The surface covered by this nanobody was a pocket on a peptidylprolyl isomerase, lined with aromatic and aliphatic side chains and bordered by charged residues and a proline-rich loop. The structures and binding outcomes described here were all predicted by computer, not measured.

Target sequence: MGVTVETLSPGDGVSFPRKGDTVQMHYVGTLKADGSKFDSSRDRNKPFVTQIGVGKVIRGWDEGVPQLSLGQKAILTCTPDYAYGAGGYPPVIPPNSTLCFEVELLKIN

Starting nanobody sequence: QWQLVESGGGLVQAGGSLRLSCTASGRIEDDDYMGWYRQTAGNEREWVAFIGLGRKIVYADSVKGRFTISRDNAKNTVYLQMNSLKPEDTAVYYCARLDHHLVEKNAEVYWGQGTPVTVSS

Here is the predicted structure of the unmutated complex.
């Protein structure tokens, strides 16, 4: 499975993003291999806004974020093929990296 | 519009040193990945050194121990100190900023215009 979702705090259980929706998210991204942080919207105190399900974000988000309901906090664990694959994103993301995202779905549309 | 301006390139003899500077027109945030690529004629740009989130620093293997990257946020400037230069370091050096939204598939790289470095033997 290319992305797994582990719930940290439930959402409303009824409002889920659909393909093409705009979501507002907080996230902290870490490399699974050593736990090092590579990105964070929380450090900026500014939510990340993106369209979901349309290829603007890595596949792990496009498939994982629609599984979250409004207000949910979760850990998304994305295998390399659902992230940056064999090439990585040098120099920040090494090749074949599994990425963990602690996310919070703040708003849909 | 964001702009990156490089300076400090030039001609230097092997074994010599140069310090490159890159000044941004916009504010550099602590979580921005800033750094340097270089390009020789007929080849793709290759990354050299970056500094980013939590002041994490990475170097390409070919320059470890010889190059040092540093950052002065008050001056919106990133530096590359290049020591023990070799003829194979001859390239156009480009300052780069990587967008810190690394979840995005099309994360942008903002480039300077480049500063040439020639290392003669």

Residues were numbered sequentially along each chain, not by an antibody scheme. At the start, the binder's CDR3 reached into the pocket, with Leu102 against target Phe38, Tyr89 and Val92, and Val103 among target Phe48, Val57, Ile58, Trp61 and Phe101. Binder Trp47, Phe50 and Val58 gathered around target Pro91. Each candidate was made by replacing one or two binder residues in the best design so far.

The first candidate carried p.Glu104Tyr in CDR3, where the glutamate lay against target Phe48 and its backbone hydrogen-bonded to target Tyr84. As a result of the replacement, predicted affinity was gained, and it was carried forward. The tyrosine kept those contacts and reached target Lys56, while the neighbouring binder residues settled differently, Val103 trading its packing on target Ile58 and Phe101 for Tyr27. An aromatic ring probably suited the nonpolar Phe48 better than a carboxylate did.

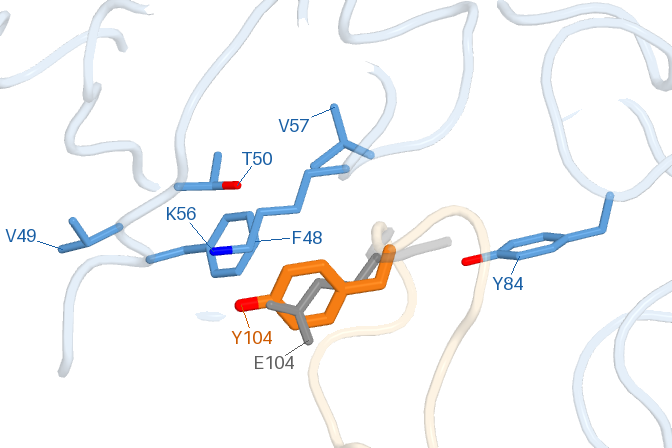
The p.Glu104Tyr site, with the old side chain in gray, the new one in orange and target residues, including Phe48, Lys56 and Tyr84, in blue. Only one of the repeated predictions is pictured each time, with dashes for its possible hydrogen bonds; the discussion ignores those that don't recur across predictions.

The next candidate combined p.Asp31Thr in CDR1 with p.Lys105Arg in CDR3. Asp31 had formed a salt bridge with target Arg44, and Lys105 had touched target Val57 and bonded backbone to backbone with target Lys56. What the pair did, basically, was boost predicted binding, and both were kept. Thr31 gave up the salt bridge and rested on target Asp43 and Arg44. Arg105 retained the lysine's contacts, met target Gly55, hydrogen-bonded to the Val57 backbone and formed a salt bridge with target Asp62. Arginine's longer reach offered a plausible explanation, but neither replacement was tested alone.

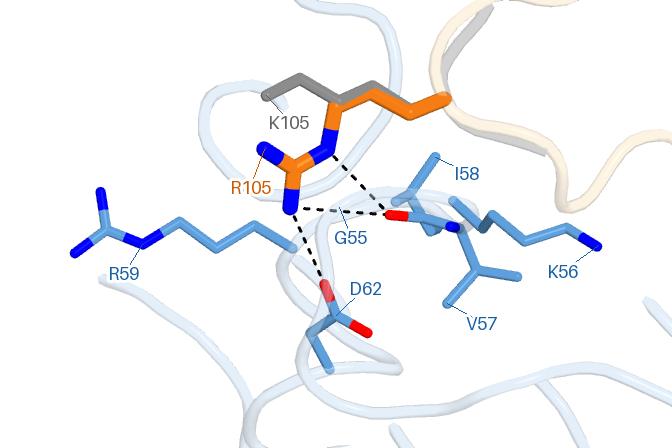
The p.Lys105Arg site with target Gly55 through Arg59 and Asp62.

Another pair followed, p.Leu53Tyr in CDR2 and p.Arg105Tyr. Leu53 had lain along target Lys37, Phe38 and Asp39, while Arg105 had engaged target Gly55 through Val57 and Asp62. The double replacement reduced modelled affinity and was dropped. Tyr53 hydrogen-bonded to target Asp43 but left Phe38 and Asp39. Tyr105 touched target Val57 and Ile58 but lacked the salt bridge and the bond to the Val57 backbone. Losses at either position could have been responsible.

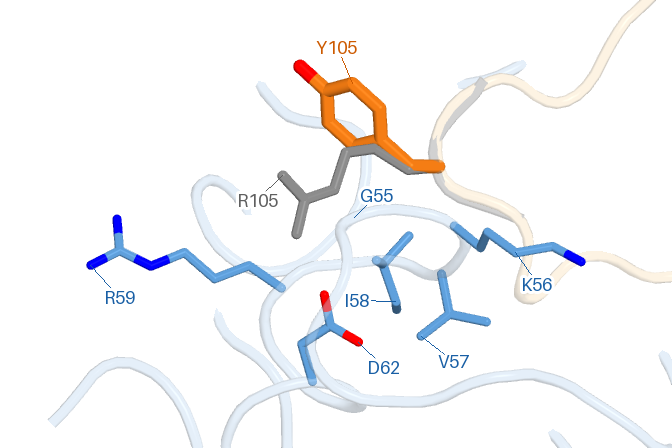
The p.Arg105Tyr site with target Val57, Ile58, Asp62 and their neighbours.

In CDR3, p.Glu108Tyr changed a residue whose backbone hydrogen-bonded to target Tyr89. With this replacement, computed affinity was lost, so the glutamate stayed. The tyrosine made the same backbone bond, and the contacts did not explain the decline.

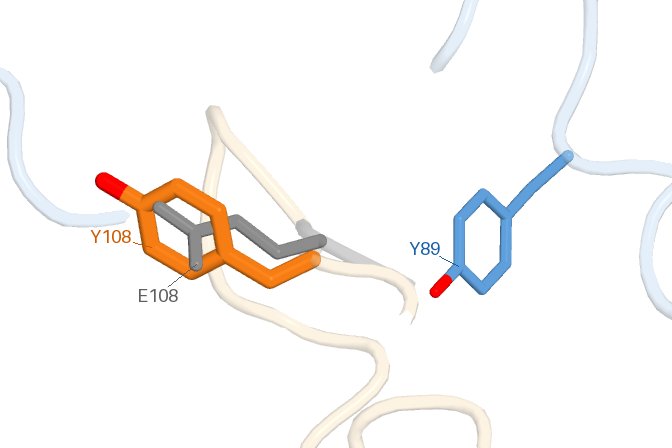
The p.Glu108Tyr site beside target Tyr89.

In CDR1, p.Tyr33Ile replaced a tyrosine that leaned on target Val92 and hydrogen-bonded to the backbone of target Phe38. Its effect was to reduce predicted binding, and it was not kept. Isoleucine only grazed those residues, and binder Val58 lost contact with target Pro91. Being shorter and without a hydroxyl, it presumably could not span the gap as tyrosine had.

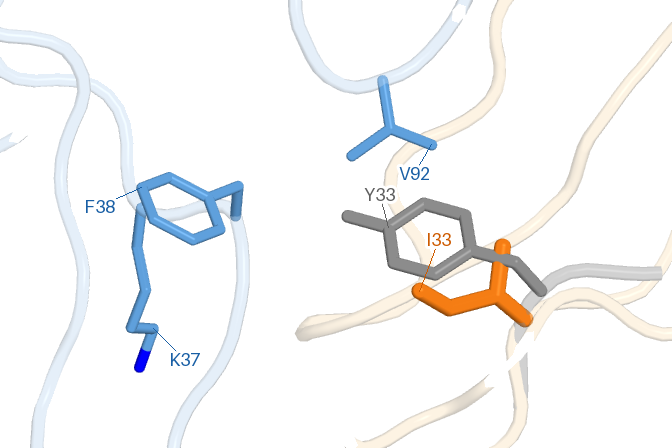
The p.Tyr33Ile site with target Lys37, Phe38 and Val92.

The p.Leu102Ile candidate altered a CDR3 residue that sat against target Phe38, Asp39, Tyr89 and Val92, its backbone hydrogen-bonded to Asp39. The replacement enhanced predicted affinity, giving a new best design so far. Isoleucine kept the backbone bond and exchanged Val92 for target Tyr84 and Ile93. Binder Arg105 also came to rest on target Ile58 and Arg59, although a little packing was lost elsewhere. Since the two side chains are isomers, the gain probably came from shape, with a branch nearer the backbone fitting this wall of the pocket more closely.

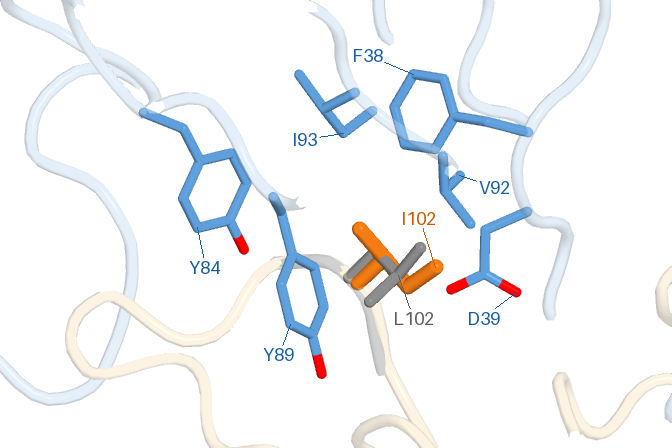
The p.Leu102Ile site among target Phe38, Asp39, Tyr84, Tyr89, Val92 and Ile93.

Further along CDR3, p.Ala107Asn replaced an alanine in contact with target Tyr84 and Tyr89. Modelled affinity fell as a result, and the alanine was retained. Asparagine touched the same tyrosines, but binder Arg105 slipped away from target Ile58 and Arg59. The larger, polar amide gained no hydrogen bond to the target and may have nudged the loop out of position.

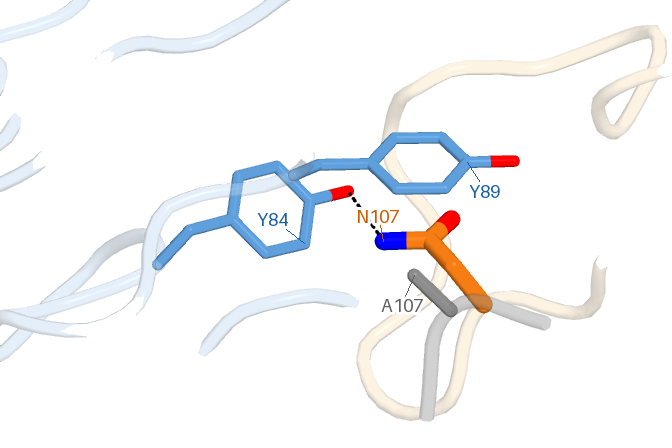
The p.Ala107Asn site with target Tyr84 and Tyr89.

Inside the pocket, p.Val103Met changed the CDR3 valine that touched target Phe48, Val57, Trp61 and Phe101 and made backbone hydrogen bonds to target Ile58 and Tyr84. What this did was sharply reduce predicted binding, and valine stayed. Methionine kept the packing and added target Tyr27, but the bond to Tyr84 passed to binder Ile102, and binder Tyr33 and Arg105 lost some packing. The longer side chain probably displaced the loop, so touching more of the pocket did not mean fitting it better.

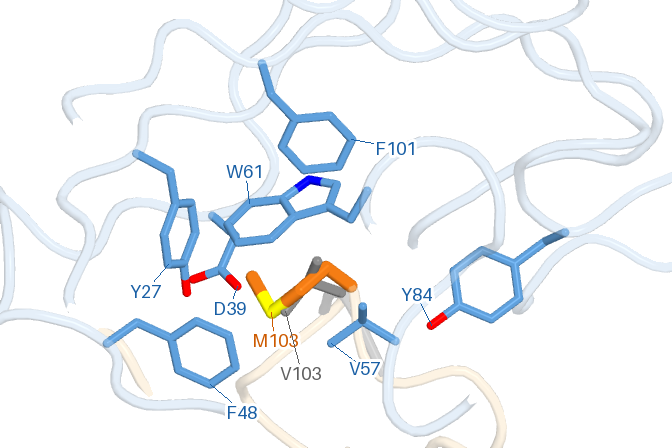
The p.Val103Met site among target Tyr27, Phe48, Val57, Trp61, Tyr84 and Phe101.

Next door, p.Tyr104Arg replaced the tyrosine that lay on target Phe48 with its backbone bonded to target Tyr84. The replacement greatly reduced computed affinity and was discarded. Arginine preserved both contacts, but others disappeared, including a hydrogen bond from binder Tyr37 to the backbone of target Pro90. Tyrosine had now outperformed both an acidic and a basic residue, which suggested that the surface around Phe48 preferred an uncharged ring.

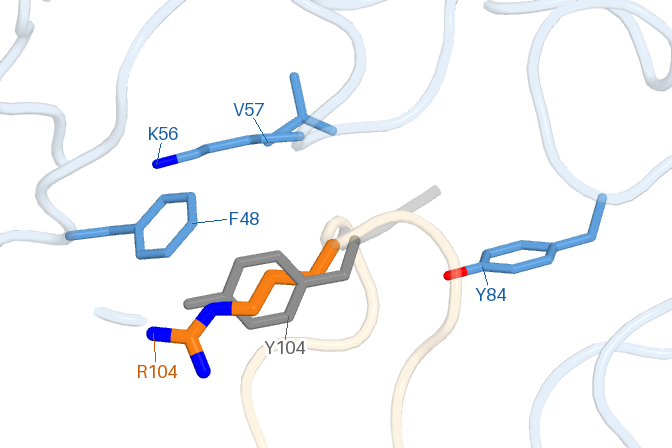
The p.Tyr104Arg site with target Phe48, Lys56, Val57 and Tyr84.

The p.Glu29Asp candidate shortened a CDR1 side chain that had no lasting contact with the target. Predicted affinity was essentially neither gained nor lost, and the best design so far stood. Aspartate found no stable partner either, consistent with a conservative change outside the interface.

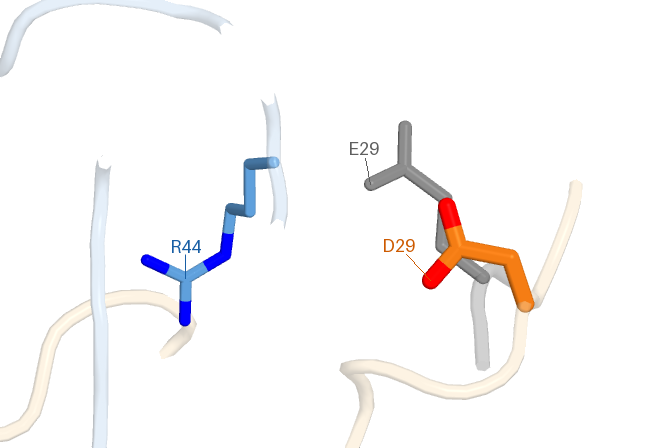
The p.Glu29Asp site with target Arg44.

Back in CDR3, p.Arg105Asn replaced the arginine that ran along target Gly55 through Arg59 and paired with target Asp62. Its effect was to cut modelled binding steeply, so arginine remained. Asparagine hydrogen-bonded to the Gly55 backbone and kept the backbone pairing with target Lys56, but lost the salt bridge, the bond to target Val57 and the packing on target Ile58 and Arg59. Length and positive charge both seemed to matter here, in keeping with the earlier candidate that carried tyrosine at this position.

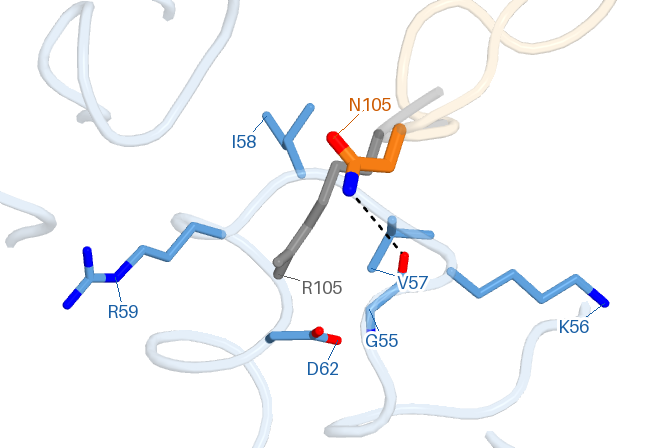
The p.Arg105Asn site with target Gly55 through Arg59 and Asp62.

The p.Asp99Tyr candidate changed a CDR3 aspartate whose backbone hydrogen-bonded to target Tyr89. The replacement strongly reduced predicted affinity and was set aside. The backbone bond survived, but binder Leu53 parted from target Asp43, and binder Arg105 from target Ile58 and Arg59. These distant shifts hinted at a change in how the loop was held.

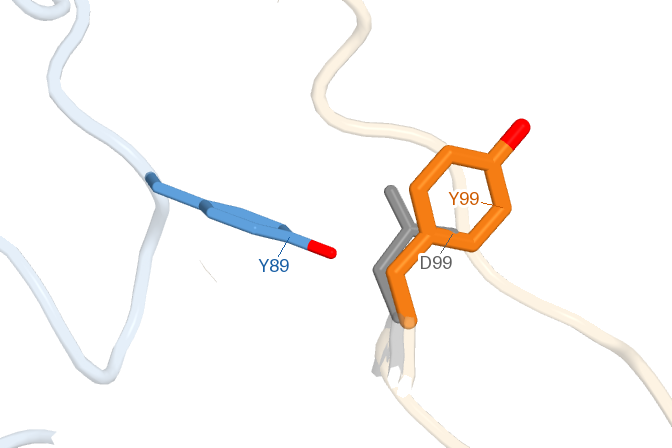
The p.Asp99Tyr site beside target Tyr89.

At the same position, p.Asp99Leu put an aliphatic residue in place of the aspartate bonded to target Tyr89. As a result, a great deal of computed affinity was lost, and Asp99 stayed. Leucine scarcely reached Tyr89, and binder Tyr33, Tyr37 and Leu53 each lost contact with part of the target. With both hydrophobic replacements faring poorly, the aspartate may have supported the shape of CDR3, though its target contacts could not establish that.

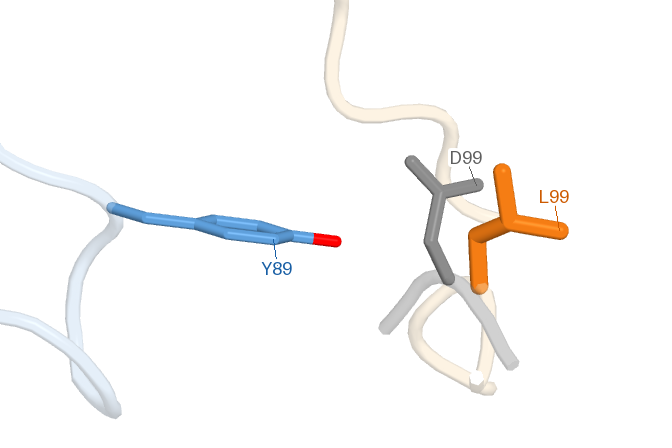
The p.Asp99Leu site beside target Tyr89.

The p.Val103Tyr candidate returned to the valine lying among target Phe48, Val57, Trp61 and Phe101. What it did was weaken predicted binding severely, and it was not carried forward. The tyrosine could not be placed reliably, so its contacts were unknown. Together with the methionine result, this suggested that the pocket had little room for anything larger than valine.

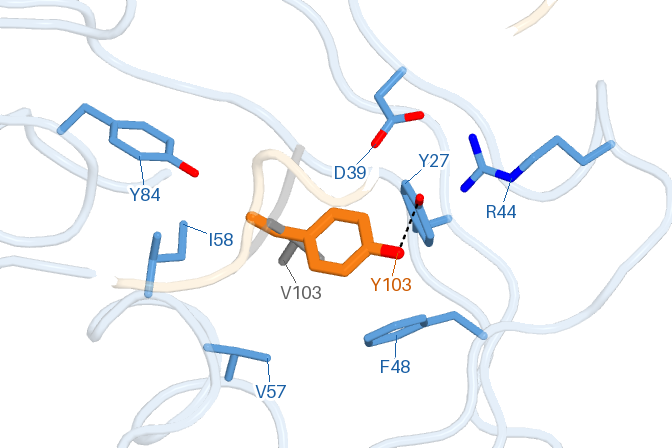
The p.Val103Tyr site with target residues including Tyr27, Phe48, Val57, Ile58 and Tyr84.

In CDR2, p.Val58Ile lengthened a side chain that rested on target Pro91. The replacement enhanced modelled affinity and joined the best design so far. Isoleucine touched target Val92 as well as Pro91. Binder Lys56 gained a hydrogen bond to the backbone of target Lys37, while binder Leu53 left target Asp43. The extra carbon probably covered the nonpolar loop more fully.

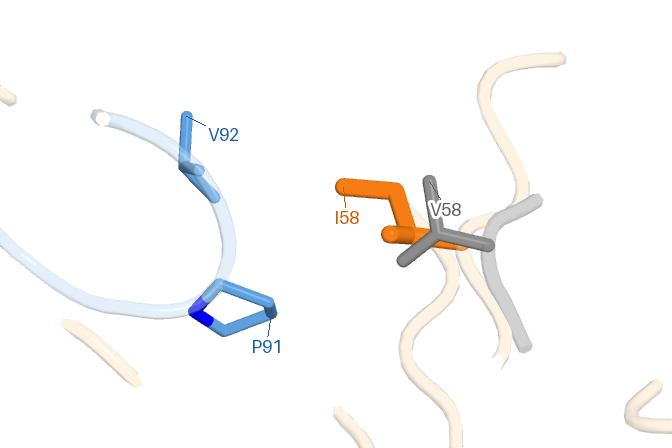
The p.Val58Ile site with target Pro91 and Val92.

A CDR3 candidate paired p.His100Glu with p.Tyr104Arg. The histidine's backbone had hydrogen-bonded to target Arg44, and the tyrosine had touched target Phe48 and Lys56 and bonded through its backbone to target Tyr84. Predicted affinity dropped steeply as a result, and neither replacement was kept. Glu100 formed a salt bridge with Arg44, whereas Arg104 held on to Phe48 and Tyr84 but lost target Lys56. Arg104 had been very costly alone and could have accounted for the drop. The new salt bridge did not rescue it, and the separate effect of Glu100 remained unknown.

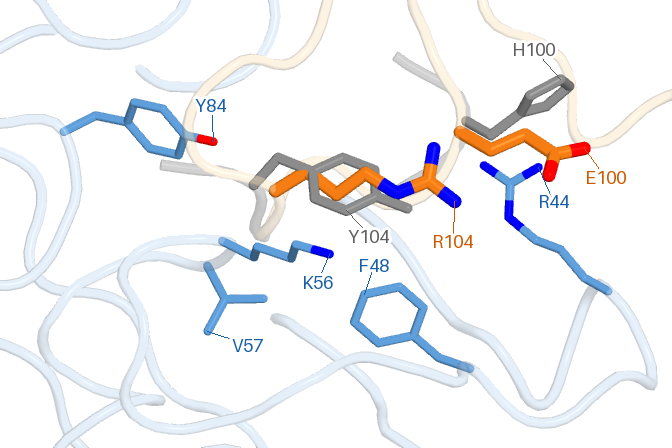
The p.His100Glu and p.Tyr104Arg sites with target Arg44, Phe48, Lys56, Val57 and Tyr84.

The best design overall carried p.Asp31Thr, p.Val58Ile, p.Leu102Ile, p.Glu104Tyr and p.Lys105Arg. It was predicted to bind far better than the starting nanobody, and its interface was modelled with confidence.

Final nanobody sequence: QWQLVESGGGLVQAGGSLRLSCTASGRIEDTDYMGWYRQTAGNEREWVAFIGLGRKIIYADSVKGRFTISRDNAKNTVYLQMNSLKPEDTAVYYCARLDHHIVYRNAEVYWGQGTPVTVSS

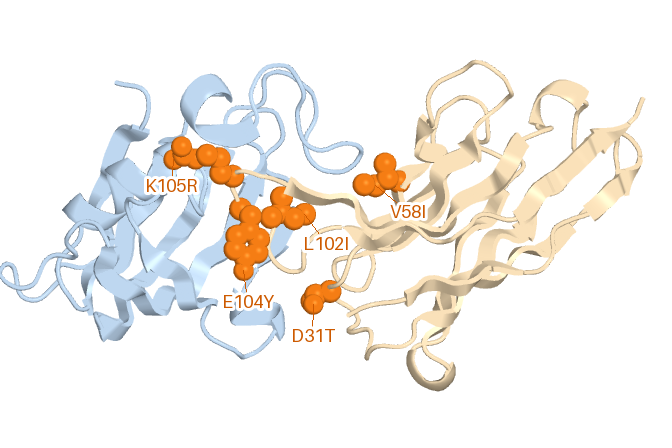
The whole final complex, with the target in pale blue, the binder in pale orange and the side chains that differ from the start as orange spheres.

Against this target, the predictions favored an interface carried by binder positions 102 to 105, held by backbone hydrogen bonds and closely fitted side chains. They preferred a beta-branched isoleucine at 102 against target Tyr84 and Ile93, a compact valine at 103 in the aromatic pocket, an uncharged ring at 104 on target Phe48, and a long, positive arginine at 105 reaching target Asp62. Around that core, they favored binder Tyr33 spanning target Phe38 and Val92, and binder Ile58 on the proline-rich loop. Binder Thr31 was compatible with this arrangement, though its own contribution was never isolated.

The predictions disfavored extra bulk at binder positions 103 and 107, charge at 104, and removal of the hydrogen-bonding reach at 33 or 105. They also went against hydrophobic or aromatic replacements of binder Asp99 and a tyrosine in place of Glu108, even though both acidic residues bonded to the target only through their backbones.